# Side-chain swaps in a nanobody against ribonuclease VapC

The target was the bacterial ribonuclease VapC: MIVTDANQLIYLYVRGGALTDRVDAVFRRDGDWAAPYLWRSEVRNALARMIRDSRIAMGEACAVLANAETLLKNQEYLVASPDVLALAIQSGCTAYDCEYVALAEALDVPLVTEDRDVLRAFPARAVSPEQFVKGG

The starting nanobody, numbered sequentially along its chain: QVQLVESGGGLVQAGGSLRLSCAASGSSLEVINAGWYRQAPGKQRELVATISRKGSTRYADSVKGRFTISRDNAKNTVYLQMNSLKPEDTAVYYCRHNLKEGPLFSEYWGQGTQVTVSS

A model of the two together, with the target as the first chain:
Amino acid sequence: MIVTDANQLIYLYVRGGALTDRVDAVFRRDGDWAAPYLWRSEVRNALARMIRDSRIAMGEACAVLANAETLLKNQEYLVASPDVLALAIQSGCTAYDCEYVALAEALDVPLVTEDRDVLRAFPARAVSPEQFVKGG
Amino acid sequence: QVQLVESGGGLVQAGGSLRLSCAASGSSLEVINAGWYRQAPGKQRELVATISRKGSTRYADSVKGRFTISRDNAKNTVYLQMNSLKPEDTAVYYCRHNLKEGPLFSEYWGQGTQVTVSS
């Protein structure tokens, strides 16, 4: 089991992006993904930006959300606010990013992310897609 | 009340095998993630193996190829088959379960079982 961020979900279902090959390798290594409910808001926000930039049509964006909801069925969680706040204060990362870290800590599983600030702040918990596929 | 009951520990010679069991009782809650951890005297508790509800497994490098985690959903039980045991495997072994409660989950720990590997 891994915790994944909103960007990995986008790369998995919005095909043709530069990082799609990396996320496919992560999924083949471990297809058992979990996320905090925040993933919905973050994916919606990213897709809305992509629609405004004419990178994806409305129908395609809705299909991405439906696919991600199917993947994460019964694998969406609430995290404790004190845990998120403690991680954010300790690391200087955003509270949004720390929701994903807090979930990975509580489940005692890797967080797979390309976020450089998260990887630097949480080197024992967060791993890049490349590191995850090769090391583990 | 949920209780995790560990069994199968004991004294074994190096190169021997043990099978640990962890049964969850007192709840019908869905087990999300289960695992085995160990703590040797004077050391921090460390992950040994995990298994997800979908059967995805992860192992510490020190036990890969020697230990196998499995689960029996009908018995609500998680197992750790330990083969080719070494003196360095001597520790108290704890099982850990995450149980799903809607969008929330709770963490449960067993009492621990002693594994001692003699040379």

All structures and outcomes here are model predictions, not experimental results.

## 1. S to I at position 52

Swapping S to I at position 52, in CDR2, was predicted to hurt binding. Neither the starting nanobody nor the variant settled reliably on the target, so there were no trustworthy contacts to explain the difference. The starting sequence remained the working design.

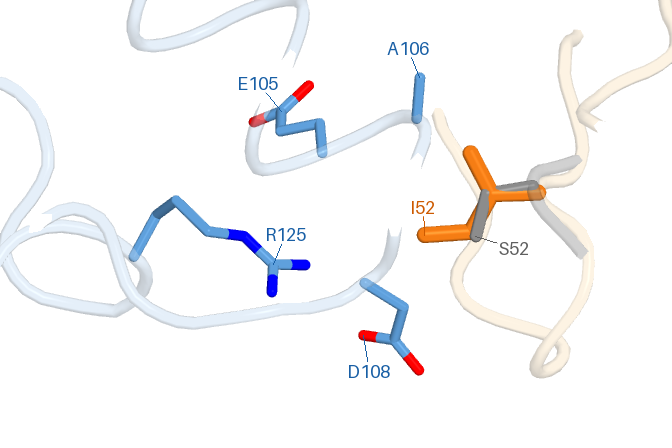
S to I at position 52 near target E105, A106, D108 and R125, with the old binder laid onto the new pose (old side chain gray, new orange, target blue). Each close-up shows one of several predicted models, with close polar atoms joined by dashes; the text follows the consensus of the predictions, so the two can differ.

## 2. K to Y at position 54

With K to Y at position 54, also in CDR2, the binder ranked far above the working design in predicted binding. A well-defined complex appeared, with Y54 lying against target D32 and Q75. The ring may have offered a useful surface, but removing a long, charged lysine could have mattered just as much. This variant became the working design.

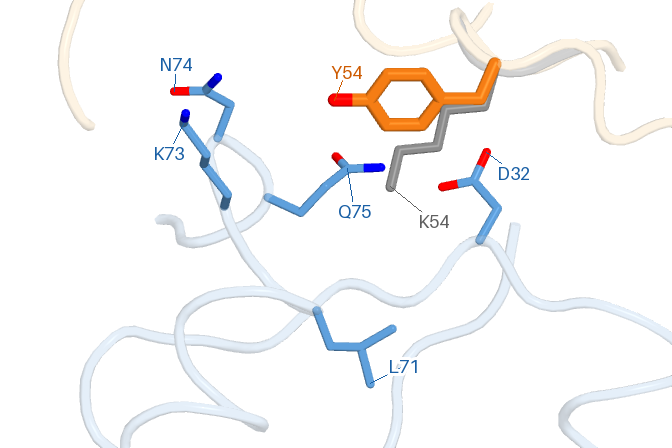
K to Y at position 54, with target D32, L71, K73, N74 and Q75.

## 3. P to G at position 103

Predicted binding deteriorated sharply after P to G at position 103, in CDR3. The proline had rested on target Y37 and L78 and made a backbone-to-backbone hydrogen bond with L78, whereas the variant had no dependable placement. Glycine removes the ring and frees the backbone, which this version of the loop apparently could not afford. The proline stayed.

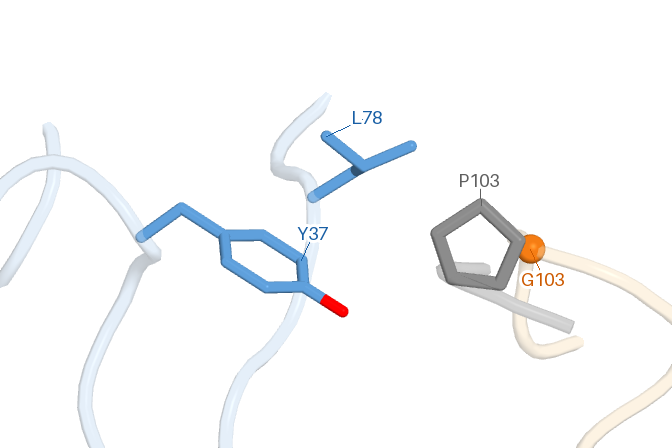
P to G at position 103, with target Y37 and L78.

## 4. N to D at position 33

The change from N to D at position 33, in CDR1, hurt predicted binding badly. N33 had touched target M1 and hydrogen-bonded to the backbone of target L107; with aspartate, the whole pose became uncertain. The two side chains are nearly the same shape, so the likely problem was trading a neutral hydrogen-bond donor for a charge. N33 was retained.

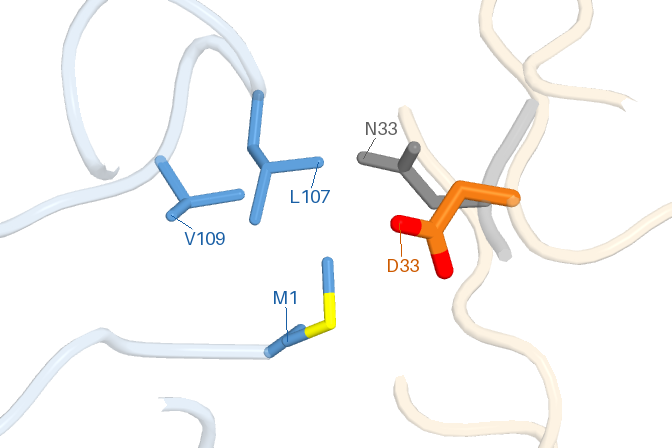
N to D at position 33, with the variant laid onto the earlier design's pose beside target M1, L107 and V109.

## 5. S to R at position 52 and R to N at position 58

With S to R at position 52 and R to N at position 58, both in CDR2, the binder was expected to rank far below the working design. Binder S52 had hydrogen-bonded to target D32, while R58 had bonded to the backbone of target D108 and lain against P110. The variant no longer docked convincingly. Arginine may have crowded the first site, or asparagine fallen short of the second, but the effects could not be separated. Neither swap was kept.

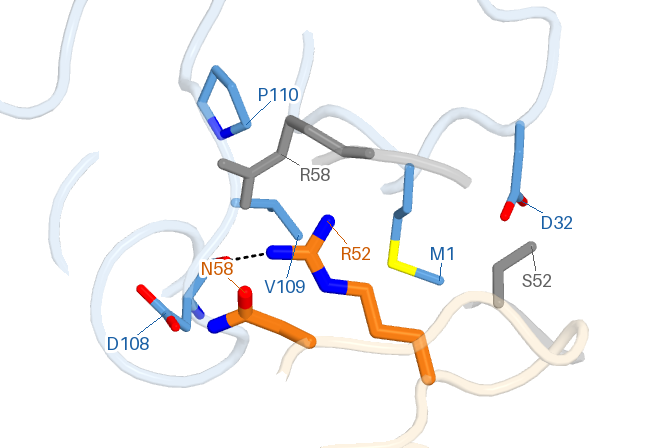
S to R at position 52 and R to N at position 58, with target M1, D32, D108, V109 and P110.

## 6. L to Y at position 104

Modelled binding improved after L to Y at position 104, in CDR3. Both side chains packed against target L78, so the gain came without a new partner. A broad aromatic ring may simply have covered that leucine better. Y104 joined Y54 in the working design.

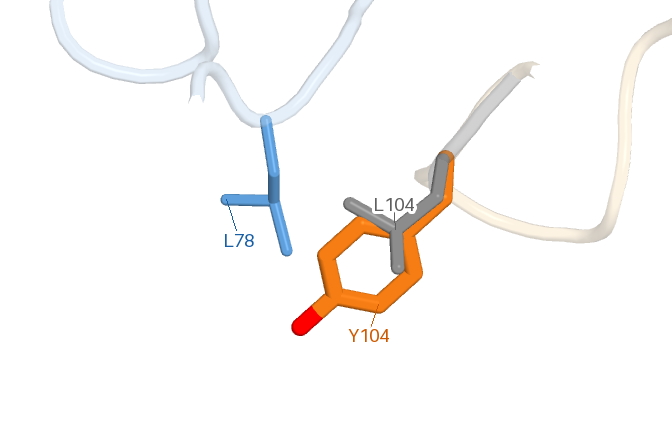
L to Y at position 104, with target L78.

## 7. P to G at position 103

Swapping P to G at position 103, now beside Y104, was predicted to hurt binding. This time the complex held together and the backbone hydrogen bond to target L78 survived, but the ring's packing on target Y37 and L78 was gone. The neighbouring tyrosine perhaps cushioned the loss. The working design kept its proline.

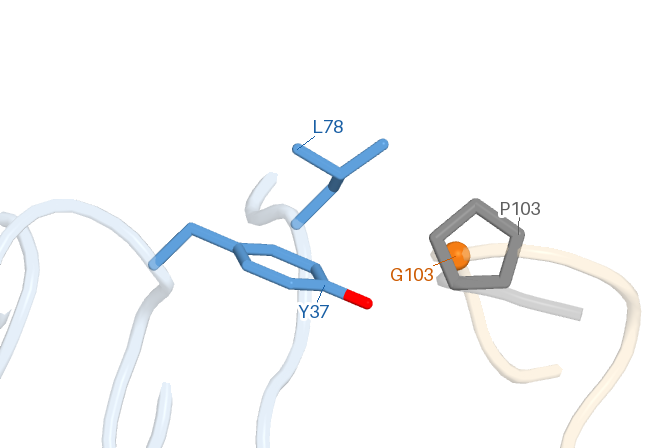
P to G at position 103, with target Y37 and L78.

## 8. N to R at position 33

With N to R at position 33, the binder fell far below the working design in predicted binding. Arginine bonded to the backbones of target L107 and D108 and packed on V109, giving up the contact with M1. Binder K100 also gained a bond to the backbone of target E76. The added contacts did not explain the drop, though together with the aspartate result it suggested a site suited to a compact, neutral side chain. The swap was discarded.

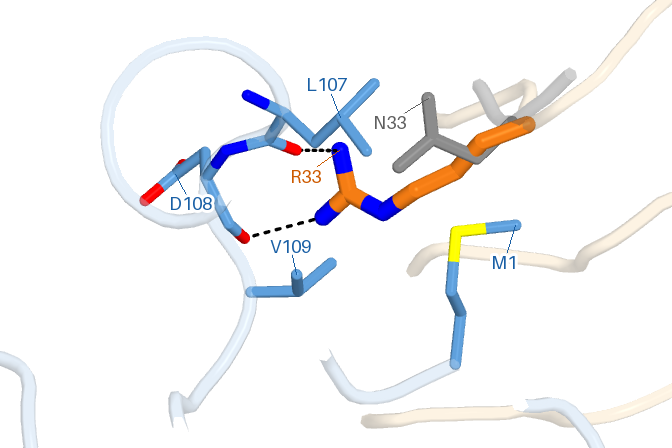
N to R at position 33, with target M1, L107, D108 and V109.

## 9. N to I at position 98

Computed binding deteriorated greatly after N to I at position 98, in CDR3. Isoleucine packed on target L107 just as asparagine had, and binder K100 again picked up the bond to the target E76 backbone. Nothing in these contacts accounted for the penalty; possibly the branched, nonpolar side chain suited the loop's own shape poorly. N98 stayed.

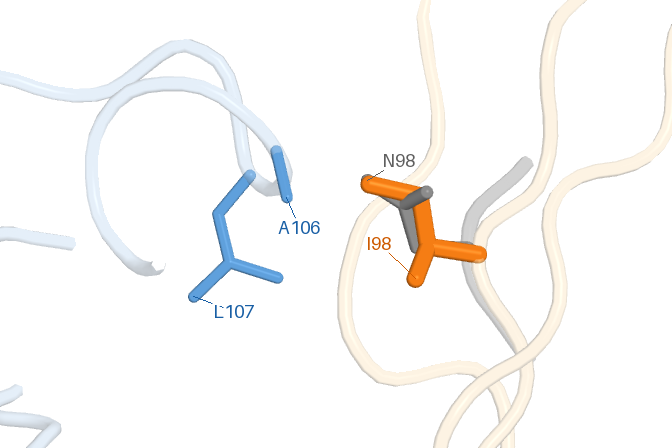
N to I at position 98, with target A106 and L107.

## 10. V to L at position 31

The change from V to L at position 31, in CDR1, was predicted to help binding. Neither residue made lasting contact with the target, so any benefit was presumably indirect, perhaps through the positioning of nearby binder I32 and N33. L31 was carried into the working design.

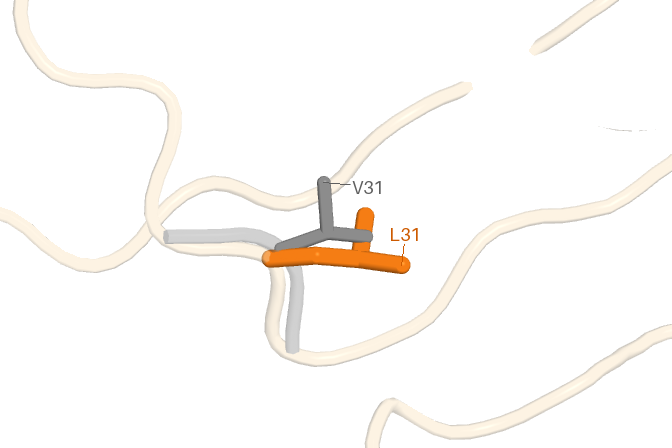
V to L at position 31, with no target residue close enough to draw.

## 11. K to E at position 100

With K to E at position 100, in CDR3, the binder was expected to rank below the working design. Lysine had lain against target Y77, whereas glutamate only grazed N74 and Y77, and binder I32 lost its contact with target L107. A shorter side chain offers less hydrocarbon to an aromatic ring, and a negative charge may have been unwelcome near target E76. K100 was retained.

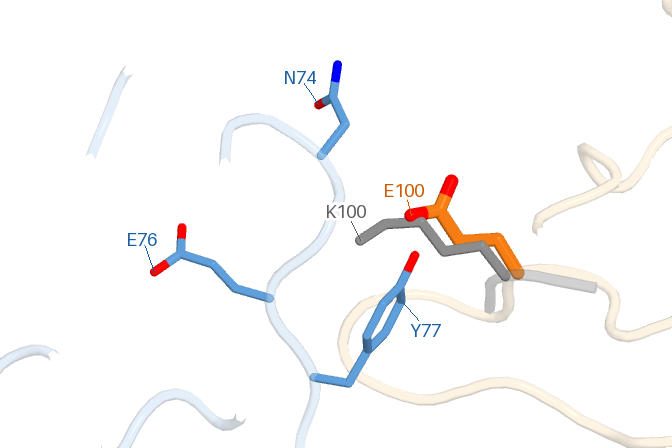
K to E at position 100, with target N74, E76 and Y77.

## 12. P to G at position 103

Predicted binding deteriorated after P to G at position 103 in the design carrying L31. As in variant 7, glycine preserved the backbone bond to target L78 but could not replace the proline's packing on target Y37 and L78. That loss, or the extra flexibility, probably explained the cost. The working design was unchanged.

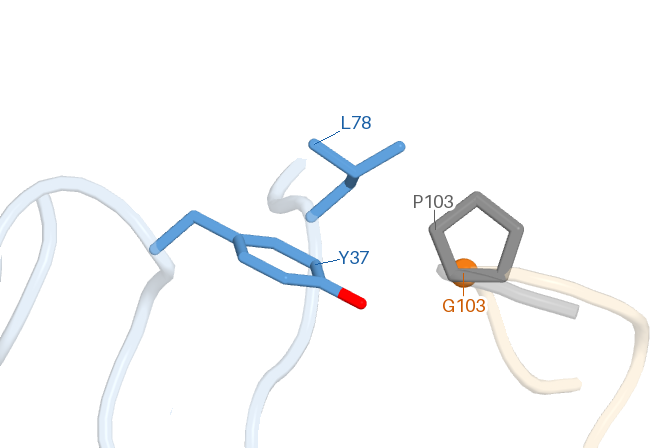
P to G at position 103, with target Y37 and L78.

## 13. P to G at position 103 and F to P at position 105

Combining P to G at position 103 with F to P at position 105 was predicted to help binding. G103 again kept only the backbone bond to target L78. Binder F105 had touched target Y77, L103, A106 and L107, while the smaller P105 touched just L107, and binder Y104 now reached target V79.

Since glycine alone had been unfavourable in this same background, the proline at 105 made the difference, although it was never tested without the glycine. It may have restored stiffness to CDR3 in a shape that seated Y104 better. Both swaps entered the working design.

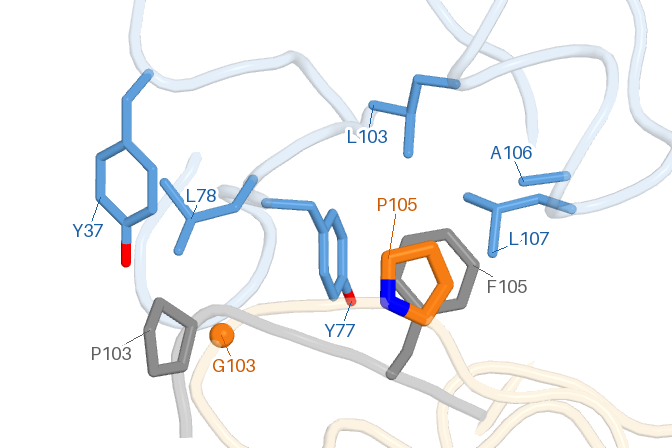
P to G at position 103 and F to P at position 105, with target Y37, Y77, L78, L103, A106 and L107.

## 14. N to I at position 98

With N to I at position 98 in the altered CDR3, the binder ranked below the working design in predicted binding. The contact with target L107 persisted, and binder P105 added one with target A106. Once more the contacts gave no reason for the decline, but facing a leucine evidently did not make isoleucine a good choice. The asparagine was kept.

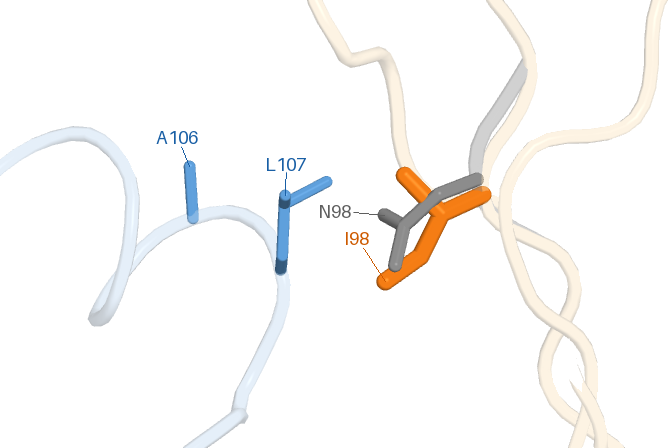
N to I at position 98, with target A106 and L107.

## 15. E to G at position 107

Modelled binding remained comparable after E to G at the binder's position 107, in CDR3. Neither residue engaged the target steadily. Elsewhere, binder N98 gained a bond to the backbone of target L107 and binder P105 reached target L103 and A106, while binder S56 lost its packing on target D32. These shifts brought no clear net benefit, and the glutamate stayed.

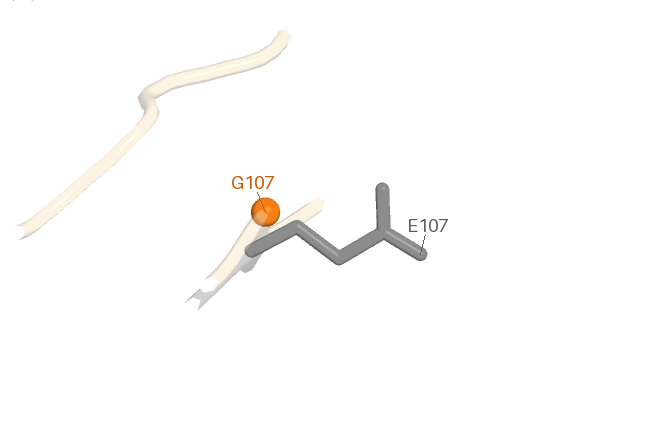
E to G at binder position 107, with no target residue close enough to draw.

## 16. A to K at position 34

The change from A to K at position 34, in CDR1, was predicted to hurt binding. Neither side chain held a contact with the target, yet binder N33 lost its bond to the target L107 backbone and binder S56 its packing on target D32. Binder P105 did gain target A106. The long lysine probably disturbed the structure supporting N33, and it was not adopted.

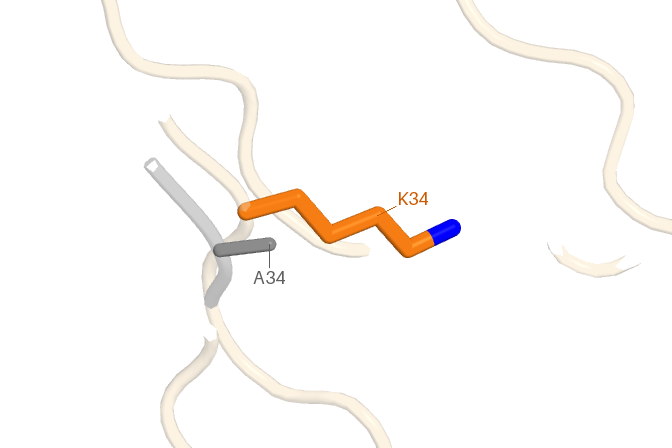
A to K at position 34, with no target residue close enough to draw.

## 17. Y to G at position 54

With Y to G at position 54, the binder ranked alongside the working design in predicted binding. The ring's packing on target D32 and Q75 gave way to a faint contact with D32, and binder P105 gained target A106. The ring was thus dispensable by this stage, hinting that the gain in variant 2 owed something to losing the lysine. Y54 remained in place.

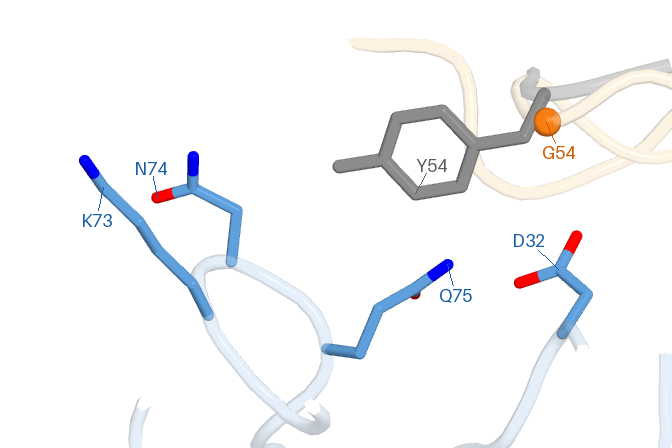
Y to G at position 54, with target D32, K73, N74 and Q75.

## The best design and what VapC favours

Variant 13 was the best overall, with a confidently modelled interface and far better predicted binding than the start. It carried V to L at position 31, K to Y at 54, P to G at 103, L to Y at 104 and F to P at 105.

Its sequence was: QVQLVESGGGLVQAGGSLRLSCAASGSSLELINAGWYRQAPGKQRELVATISRYGSTRYADSVKGRFTISRDNAKNTVYLQMNSLKPEDTAVYYCRHNLKEGGYPSEYWGQGTQVTVSS

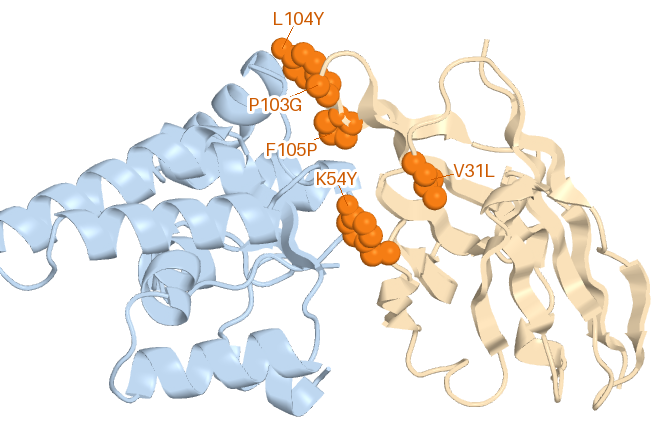
The final complex, with the target pale blue, the binder pale orange and side chains that differ from the start as orange spheres.

Along the target loop from E76 to V79, the predictions favoured a backbone bond from binder position 103 to L78, an aromatic ring at 104, and lysine over glutamate at 100. CDR3 seemed to need a proline, with glycine at 103 paying off only alongside P105.

Around the helix ending at target L107, they favoured compact, neutral asparagines at binder positions 33 and 98, with nonpolar packing from I32 and P105. Target D108 was held by binder R96 through a salt bridge, by framework Y37 through a hydrogen bond, and by R58 through its backbone, though none of these three was varied alone. At target D30 and D32, the small hydroxyl side chains of binder S56 and S52 supplied hydrogen bonds, while position 54 accepted tyrosine or glycine.

Away from direct contact, the predictions preferred leucine to valine at binder position 31 and alanine to lysine at 34. They argued against lysine at 54, a charge at 33, isoleucine at 52 or 98, the paired swaps at 52 and 58, and leaving CDR3 without its proline.